Nanobody design against the toxin HigB-2

Target, the bacterial toxin HigB-2: MKSVFVESTIFEKYRDEYLSDEEYRLFQAELMLNPKLGDVIQGTGGLRKIRVASKGKGKRGGSRIIYYFLDEKRRFYLLTIYGKNEMSDLNANQRKQLMAFMEAWRNEQS

Starting nanobody, numbered sequentially along its chain: QVQLVETGGGLVQPGGSLRLSCTASGFTSSDSAMTWYRQAPGKQRELVAVIATLFGLTNYTDSVRGRFTISRDNTKNMVYLQMNSLKPEDTAVYYCNVVGNDSWGQGTQVTVSS

Predicted structure:
């Protein structure tokens, strides 16, 4: 079964600000080889955070992508992209908001 | 504790538009996500749209994407659902809610019929 990438409206809007097309293609290839590469964000129902190199900054200085991998369908849901230090640790309410956002996409798969 | 009042429903022809409003009281956090659900007769309640302040997120179920727009006025604790290009399949009672709240308002009836 082929892997599918689903972008949120926010990810689609801001991706080019953080990643070139080549950097995005390489990121997608890396995730297809190792879907669970990103670190699990506790309390979100399985969302993961992964560091990606972007626009000459390397992985430590680059961007962060929050994503979900639905193993049954081999689908990646790309929720958002942001720069280093643009976001503090998520609190419980913020994690609930991400879970609610993901519910719409998961219900699409039924 | 949370009180939810949905208004703006009505009878409309296919292709028409309606704007639903929701007043939520009994909570004070502008960081909460707000939702619209709908329930057609004999069916389970389904998520329609969600709006959150985190990352400016909105999302929609596929059947309404591109036709419905969720928006929020935090100064009034109000959330709105602009429904355009309405179809008979959109006929349902529409409910708003706050993420994490397990009680419901009475909802507002939307009927799309020629």
């Amino acid at each position: 079964m082929k892997s599918v990438f689903v972008e949120s409206t926010i990810f689609e809007k801001y991706r080019d600000e953080y990643l070139s097309d080549e950097e995005y293609r390489l990121f997608q290839a890396e995730l297809m080889l190792n879907p669970k590469l990103g670190d699990v964000i506790q309390g979100t129902g399985g969302l993961r955070k992964i560091r990606v190199a972007s626009k000459g900054k390397g992985k430590r200085g680059g961007s962060r992508i929050i994503y979900y991998f639905l193993d049954e369908k081999r689908r990646f849901y790309l929720l958002t992209i942001y720069g280093k230090n643009e976001m503090s640790d998520l609190n419980a309410n913020q994690r609930k908001q991400l879970m609610a956002f993901m519910e719409a996409w998961r219900n699409e798969q039924s | 504790q949370v009180q939810l009042v949905e208004t703006g429903g009505g009878l409309v022809q296919p292709g028409g538009s309606l704007r639903l409003s929701c007043t939520a009281s009994g909570f004070t956090s502008s960081d909460s996500a707000m939702t619209w659900y709908r329930q057609a007769p004999g069916k389970q309640r389904e998520l329609v749209a969600v709006i959150a302040t985190l990352f400016g997120l909105t999302n929609y179920t596929d059947s309404v994407r591109g036709r419905f727009t969720i928006s929020r006025d935090n100064t009034k604790n109000m959330v709105y659902l602009q429904m355009n290009s309405l179809k008979p399949e959109d006929t349902a009672v529409y409910y708003c809610n706050v993420v994490g709240n397990d009680s419901w308002g009475q909802g507002t009836q939307v009927t799309v019929s020629s």

None of these binders has been made or assayed, so every structure and every effect on binding is a prediction.

1. S32->G is predicted to be tolerated, leaving binding about level with the starting design, our first template (the best design so far). S32, in the binder's CDR1, only grazes target Q97, and glycine does the same. The serine hydroxyl apparently contributes little, and the template is unchanged.

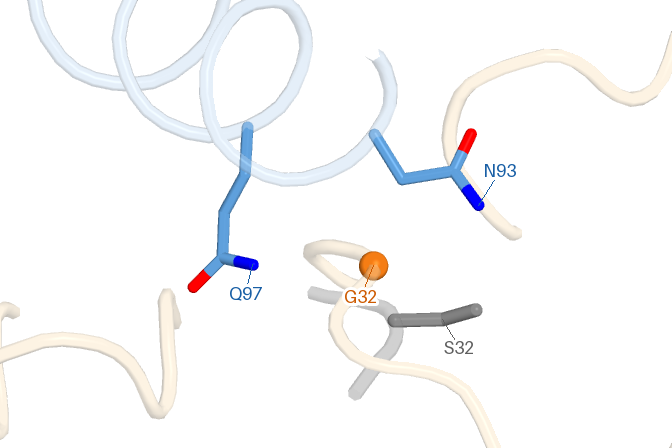
S32->G near target N93 and Q97, with the old side chain in gray, the new one in orange and target residues in blue. Here and below, any dashes link polar atoms that lie close in one sampled model; the text counts only contacts that most of the models share.

2. T53->P is expected to make little difference. In CDR2, T53 has a backbone hydrogen bond to target Q97. Proline gives up that bond and rests its nonpolar ring against target Q97 and L98. The loss and the gain may roughly cancel, and the template keeps threonine.

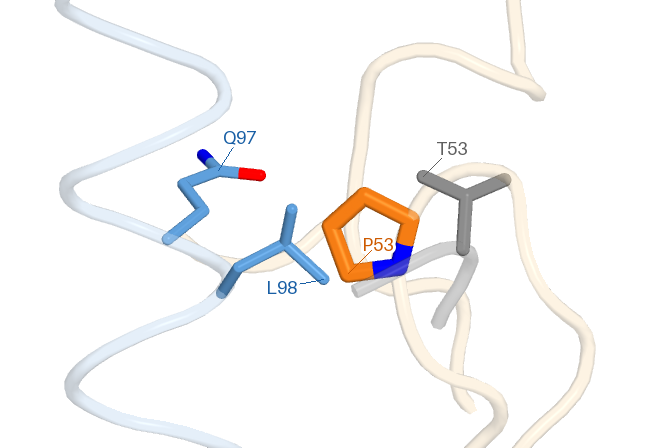
T53->P beside target Q97 and L98, with the old binder laid onto the new pose.

3. The variant A52->N is predicted to bind worse. The small CDR2 alanine makes only glancing contact with target Q97, and with asparagine the complex cannot be modelled reliably. A larger, polar side chain may be hard to accommodate here, though there are no dependable new contacts to confirm this. Alanine stays.

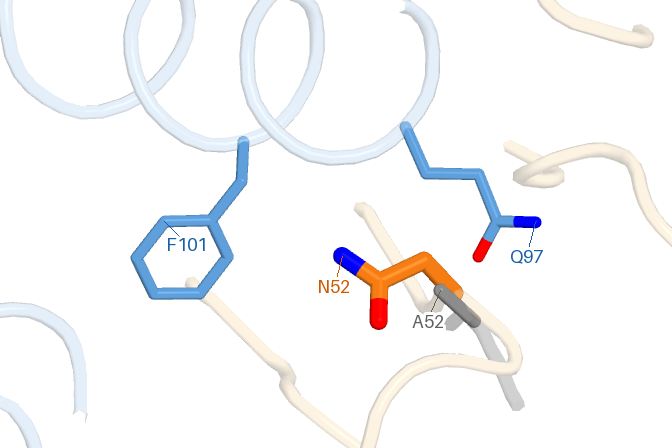
A52->N with target Q97 and F101.

4. L54->R is expected to hurt. This CDR2 leucine lies against Q94, Q97 and L98 of a target helix and has a backbone hydrogen bond to Q97. The arginine variant has no trustworthy placement on the target. A long, charged side chain is probably a poor substitute for a hydrophobic one next to target L98, and it is not kept.

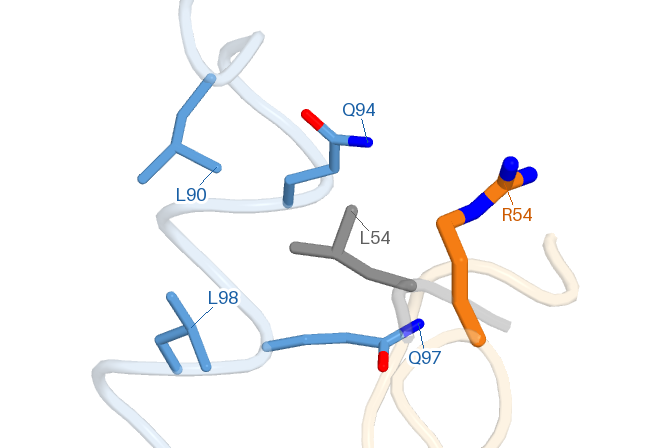
L54->R among target L90, Q94, Q97 and L98.

5. V50->W is predicted to be damaging. V50 in CDR2 sits against the ring of target F101, whereas tryptophan leaves the binding arrangement uncertain. Both side chains are hydrophobic, so the likely problem is size: an indole needs far more room than a valine. The template retains V50.

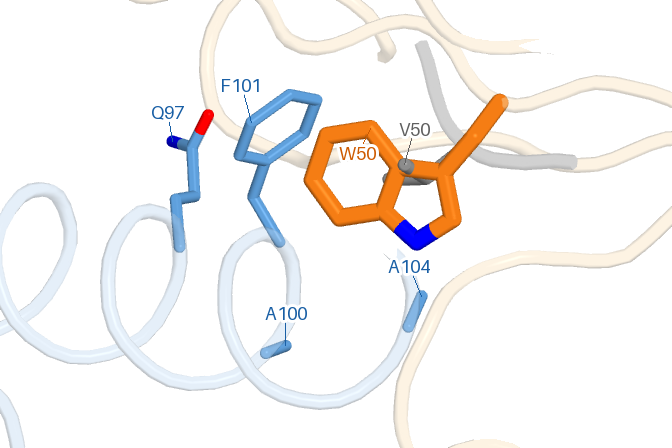
V50->W facing target Q97, A100, F101 and A104.

6. With G56->R, predicted binding is essentially unchanged. The CDR2 glycine brushes target I10, and arginine just reaches I10 and Y14. Elsewhere, binder D31 gains a hydrogen bond to target Q97, and binder N59 gains one to target W105, without a net benefit. Position 56 seems peripheral enough to accept a large, charged residue, but glycine remains.

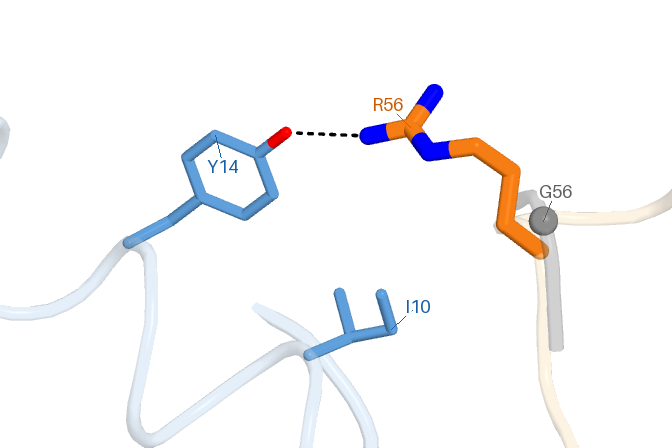
G56->R near target I10 and Y14.

7. N59->I is predicted to be roughly neutral, with some doubt attached. N59 in CDR2 lies against the aromatic target residues F101 and W105, which might seem suitable neighbors for isoleucine. However, the variant's pose is unreliable, so contacts cannot explain the result. The template keeps asparagine.

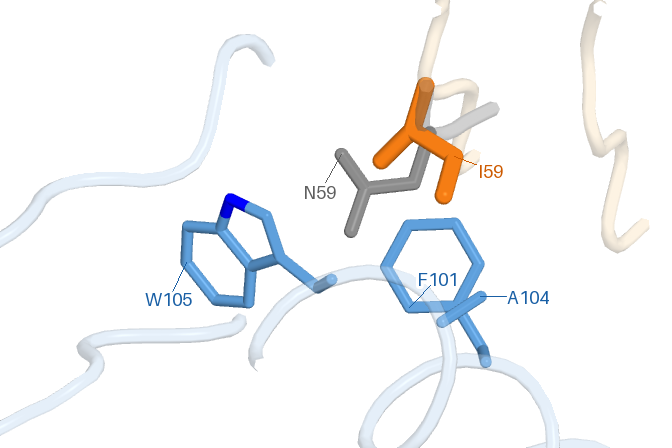
N59->I with target F101, A104 and W105.

8. The variant A33->V is predicted to bind far better. The CDR1 alanine has no consistent contact with the target, while valine meets Q97, A100 and F101. Its two extra methyl groups plausibly fill a gap against this largely nonpolar stretch of helix. CDR2 contacts change too: binder F55 reaches target Y82, binder T58 forms a backbone-to-backbone hydrogen bond with target T9, and binder N59 bonds to the T9 backbone while losing contact with target F101. This variant becomes the template.

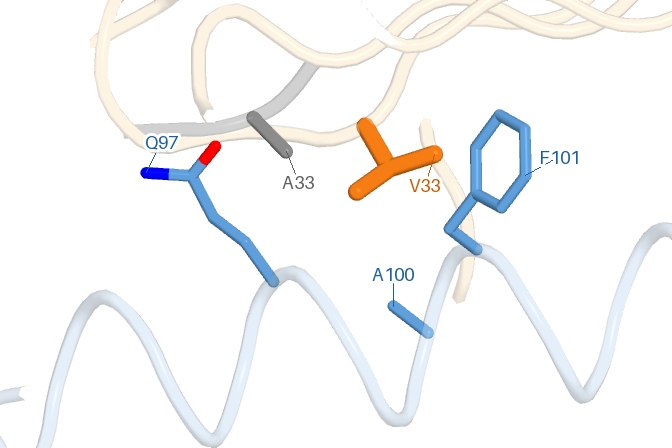
A33->V against target Q97, A100 and F101.

9. V33->Q is expected to hurt badly. Valine's contacts with target Q97, A100 and F101 give way to a complex that cannot be placed with confidence. Glutamine is longer and ends in a polar amide, for which the A100 methyl and the F101 ring offer no good hydrogen-bonding partner. That mismatch is a likely cause, and V33 stays.

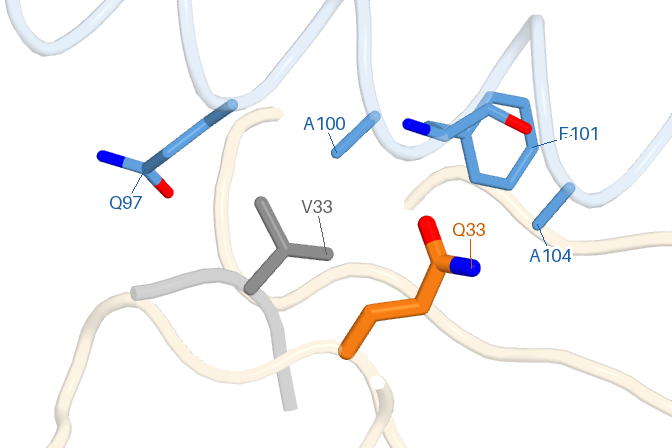
V33->Q with target Q97, A100, F101 and A104.

10. D31->N is predicted to bind worse than the template. The CDR1 aspartate lightly touches target N93 and Q97. The uncharged asparagine settles against N93, and binder A52 gains contact with Q97. However, binder F55 leaves target Y82, and the hydrogen bonds from binder T58 and N59 to the target T9 backbone disappear. These distant losses may outweigh the local gains, so aspartate is retained.

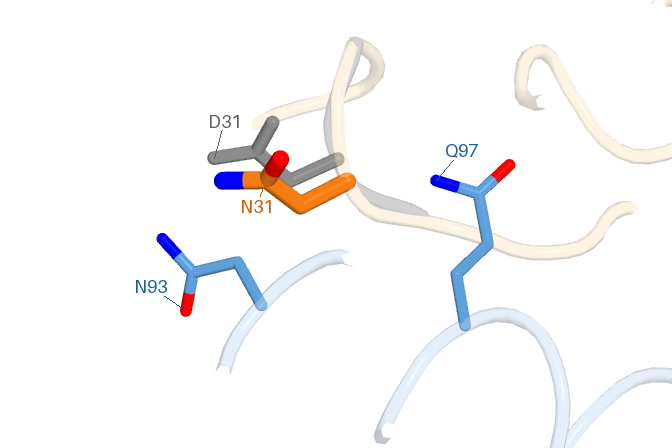
D31->N beside target N93 and Q97.

11. F55->L is predicted to be severely damaging. In the template, this CDR2 ring nestles among target I66, T80, Y82, M87, L90 and L98, a mostly hydrophobic pocket. Leucine loses those contacts and merely skims target I10. Binder T58 and N59 also lose their hydrogen bonds to the target T9 backbone, and binder Y60 no longer rests on T9. Hydrophobicity alone seems insufficient: the broad, flat ring probably fills the pocket and holds the loop in place. F55 stays.

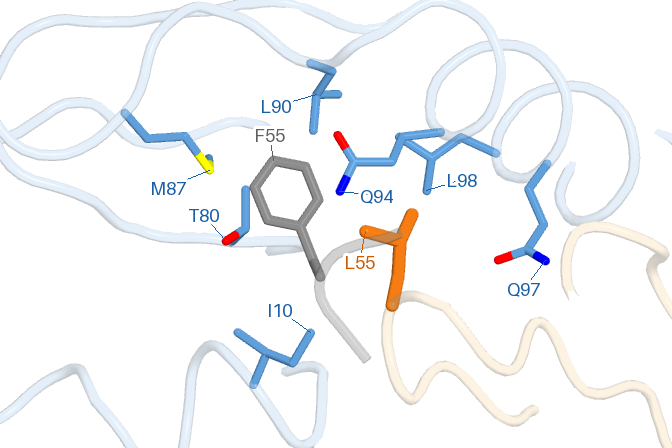
F55->L with target I10, T80, M87, L90 and L98 among the surrounding residues.

12. V33->R is expected to bind far worse. Valine fits against target Q97, A100 and F101, but arginine yields no dependable pose. Taken together, the variants at this CDR1 position suggest that alanine is too short to reach the helix, while glutamine and arginine are too long or too polar. The template keeps valine.

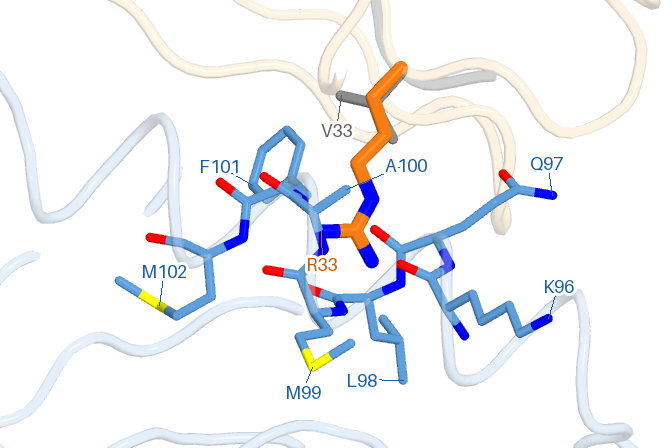
V33->R laid onto the earlier design's pose, along the target segment from K96 to M102.

13. T58->I is predicted to be advantageous. The backbone-to-backbone hydrogen bond between this CDR2 residue and target T9 survives, and isoleucine adds contact with target I10. It keeps threonine's branched shape while exchanging the hydroxyl for an ethyl group, which should suit a hydrophobic neighbor. The template now carries A33->V + T58->I.

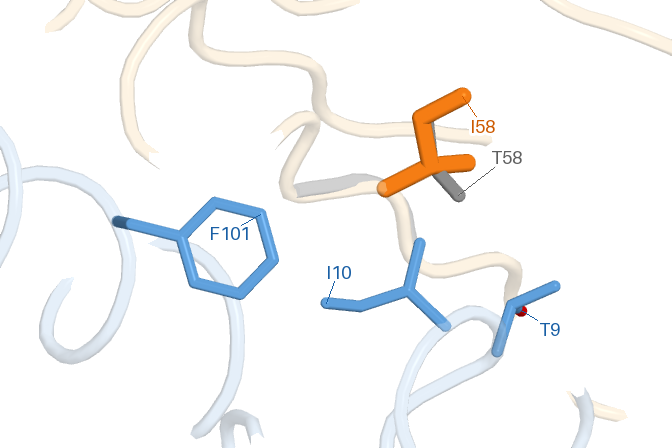
T58->I near target T9, I10 and F101.

14. L54->V is expected to help. In the current template, the CDR2 leucine contacts target L90, Q94, Q97 and L98. Valine gives up L90 but keeps the others, along with the backbone hydrogen bond to Q97, and binder N59 regains contact with target F101. A shorter hydrophobic side chain may let the loop sit closer, which also fits the poor outcome with arginine. The replacement joins the template.

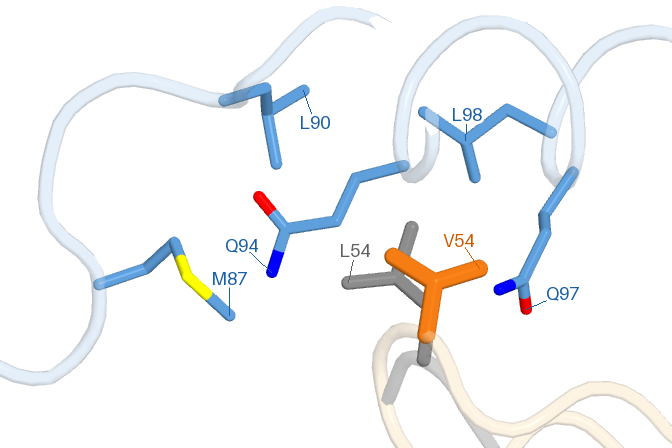
L54->V among target M87, L90, Q94, Q97 and L98.

15. The variant V99->L is predicted to bind worse. V99 in CDR3 rests against target A100. Leucine keeps that contact and extends to target A104, which binder framework residue L47 now touches as well. The contacts do not explain the decline, a reminder that touching more of the target need not mean a better fit. Valine remains.

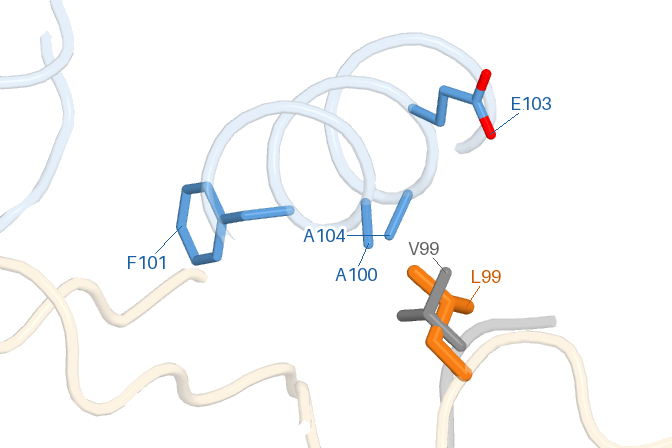
V99->L facing target A100, F101, E103 and A104.

16. L57->A is expected to hurt. The CDR2 leucine spans target L79 and F101, whereas alanine reaches only F101. Binder N59 also loses a hydrogen bond to target T9 and its contact with F101. Shortening the side chain probably leaves a hydrophobic gap and loosens the adjoining part of the loop, so L57 is kept.

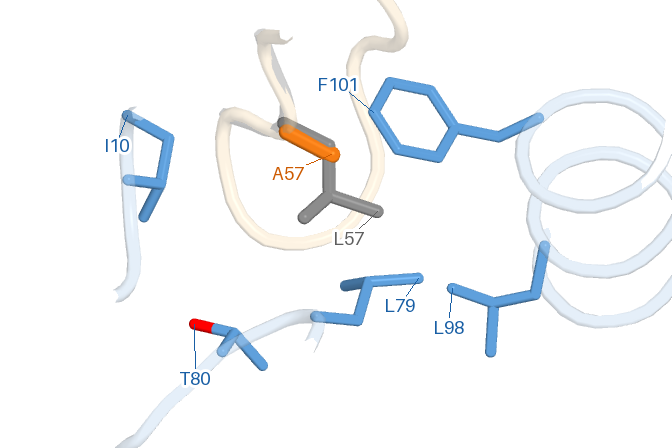
L57->A with target I10, L79, T80, L98 and F101.

17. D31->N, now on the template carrying I58 and V54, is predicted to be tolerated, with no clear change in binding. Aspartate again only grazes target N93 and Q97, while asparagine gains a backbone hydrogen bond to N93. The distant losses seen in variant 10 do not recur, which suggests that a replacement's effect depends on the surrounding sequence. The template keeps D31.

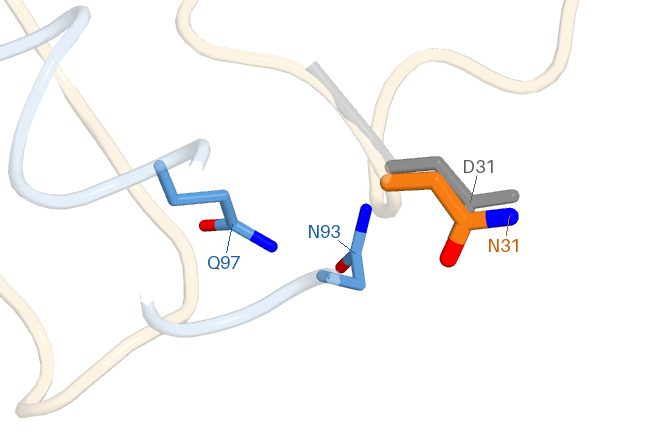
D31->N on the later template, beside target N93 and Q97.

The best design overall is variant 14, A33->V + L54->V + T58->I, which has a confidently modelled interface and is predicted to bind far better than the starting nanobody.

Final sequence: QVQLVETGGGLVQPGGSLRLSCTASGFTSSDSVMTWYRQAPGKQRELVAVIATVFGLINYTDSVRGRFTISRDNTKNMVYLQMNSLKPEDTAVYYCNVVGNDSWGQGTQVTVSS

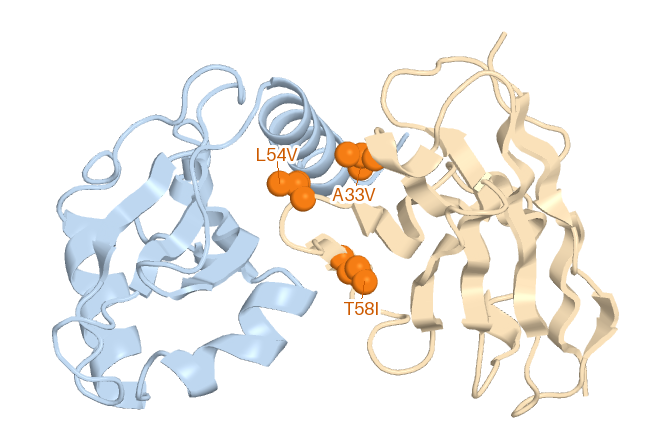
The whole final complex, with the target in pale blue, the binder in pale orange and the side chains that differ from the start as orange spheres.

On this target, the predictions favor compact hydrophobic side chains along the helix bearing Q94, Q97, L98, A100 and F101. Valines at binder positions 33, 50, 54 and 99 suit that surface, with position 33 giving the largest predicted gain. They also favor the aromatic ring of binder F55 in the pocket around target I66, Y82, M87 and L98, leucine at 57 to span target L79 and F101, and isoleucine at 58 against target I10.

Polar contacts frame this core. Binder T53 and V54 have backbone hydrogen bonds to target Q97, and binder I58, N59 and Y60 bond to target T9. In the final model, framework R65 bonds to T9 and forms a salt bridge with target E12, while framework Y37, R45, L47 and W104 meet the target's tail at E108 and S110, although no variant tests these framework contacts.

The predictions argue against long polar or charged side chains at binder positions 33 and 54, against enlarging 50, 52 or 99 as tried here, and against shrinking 55 or 57. Positions 32 and 56 appear more forgiving, but offer no predicted gain with the replacements tried.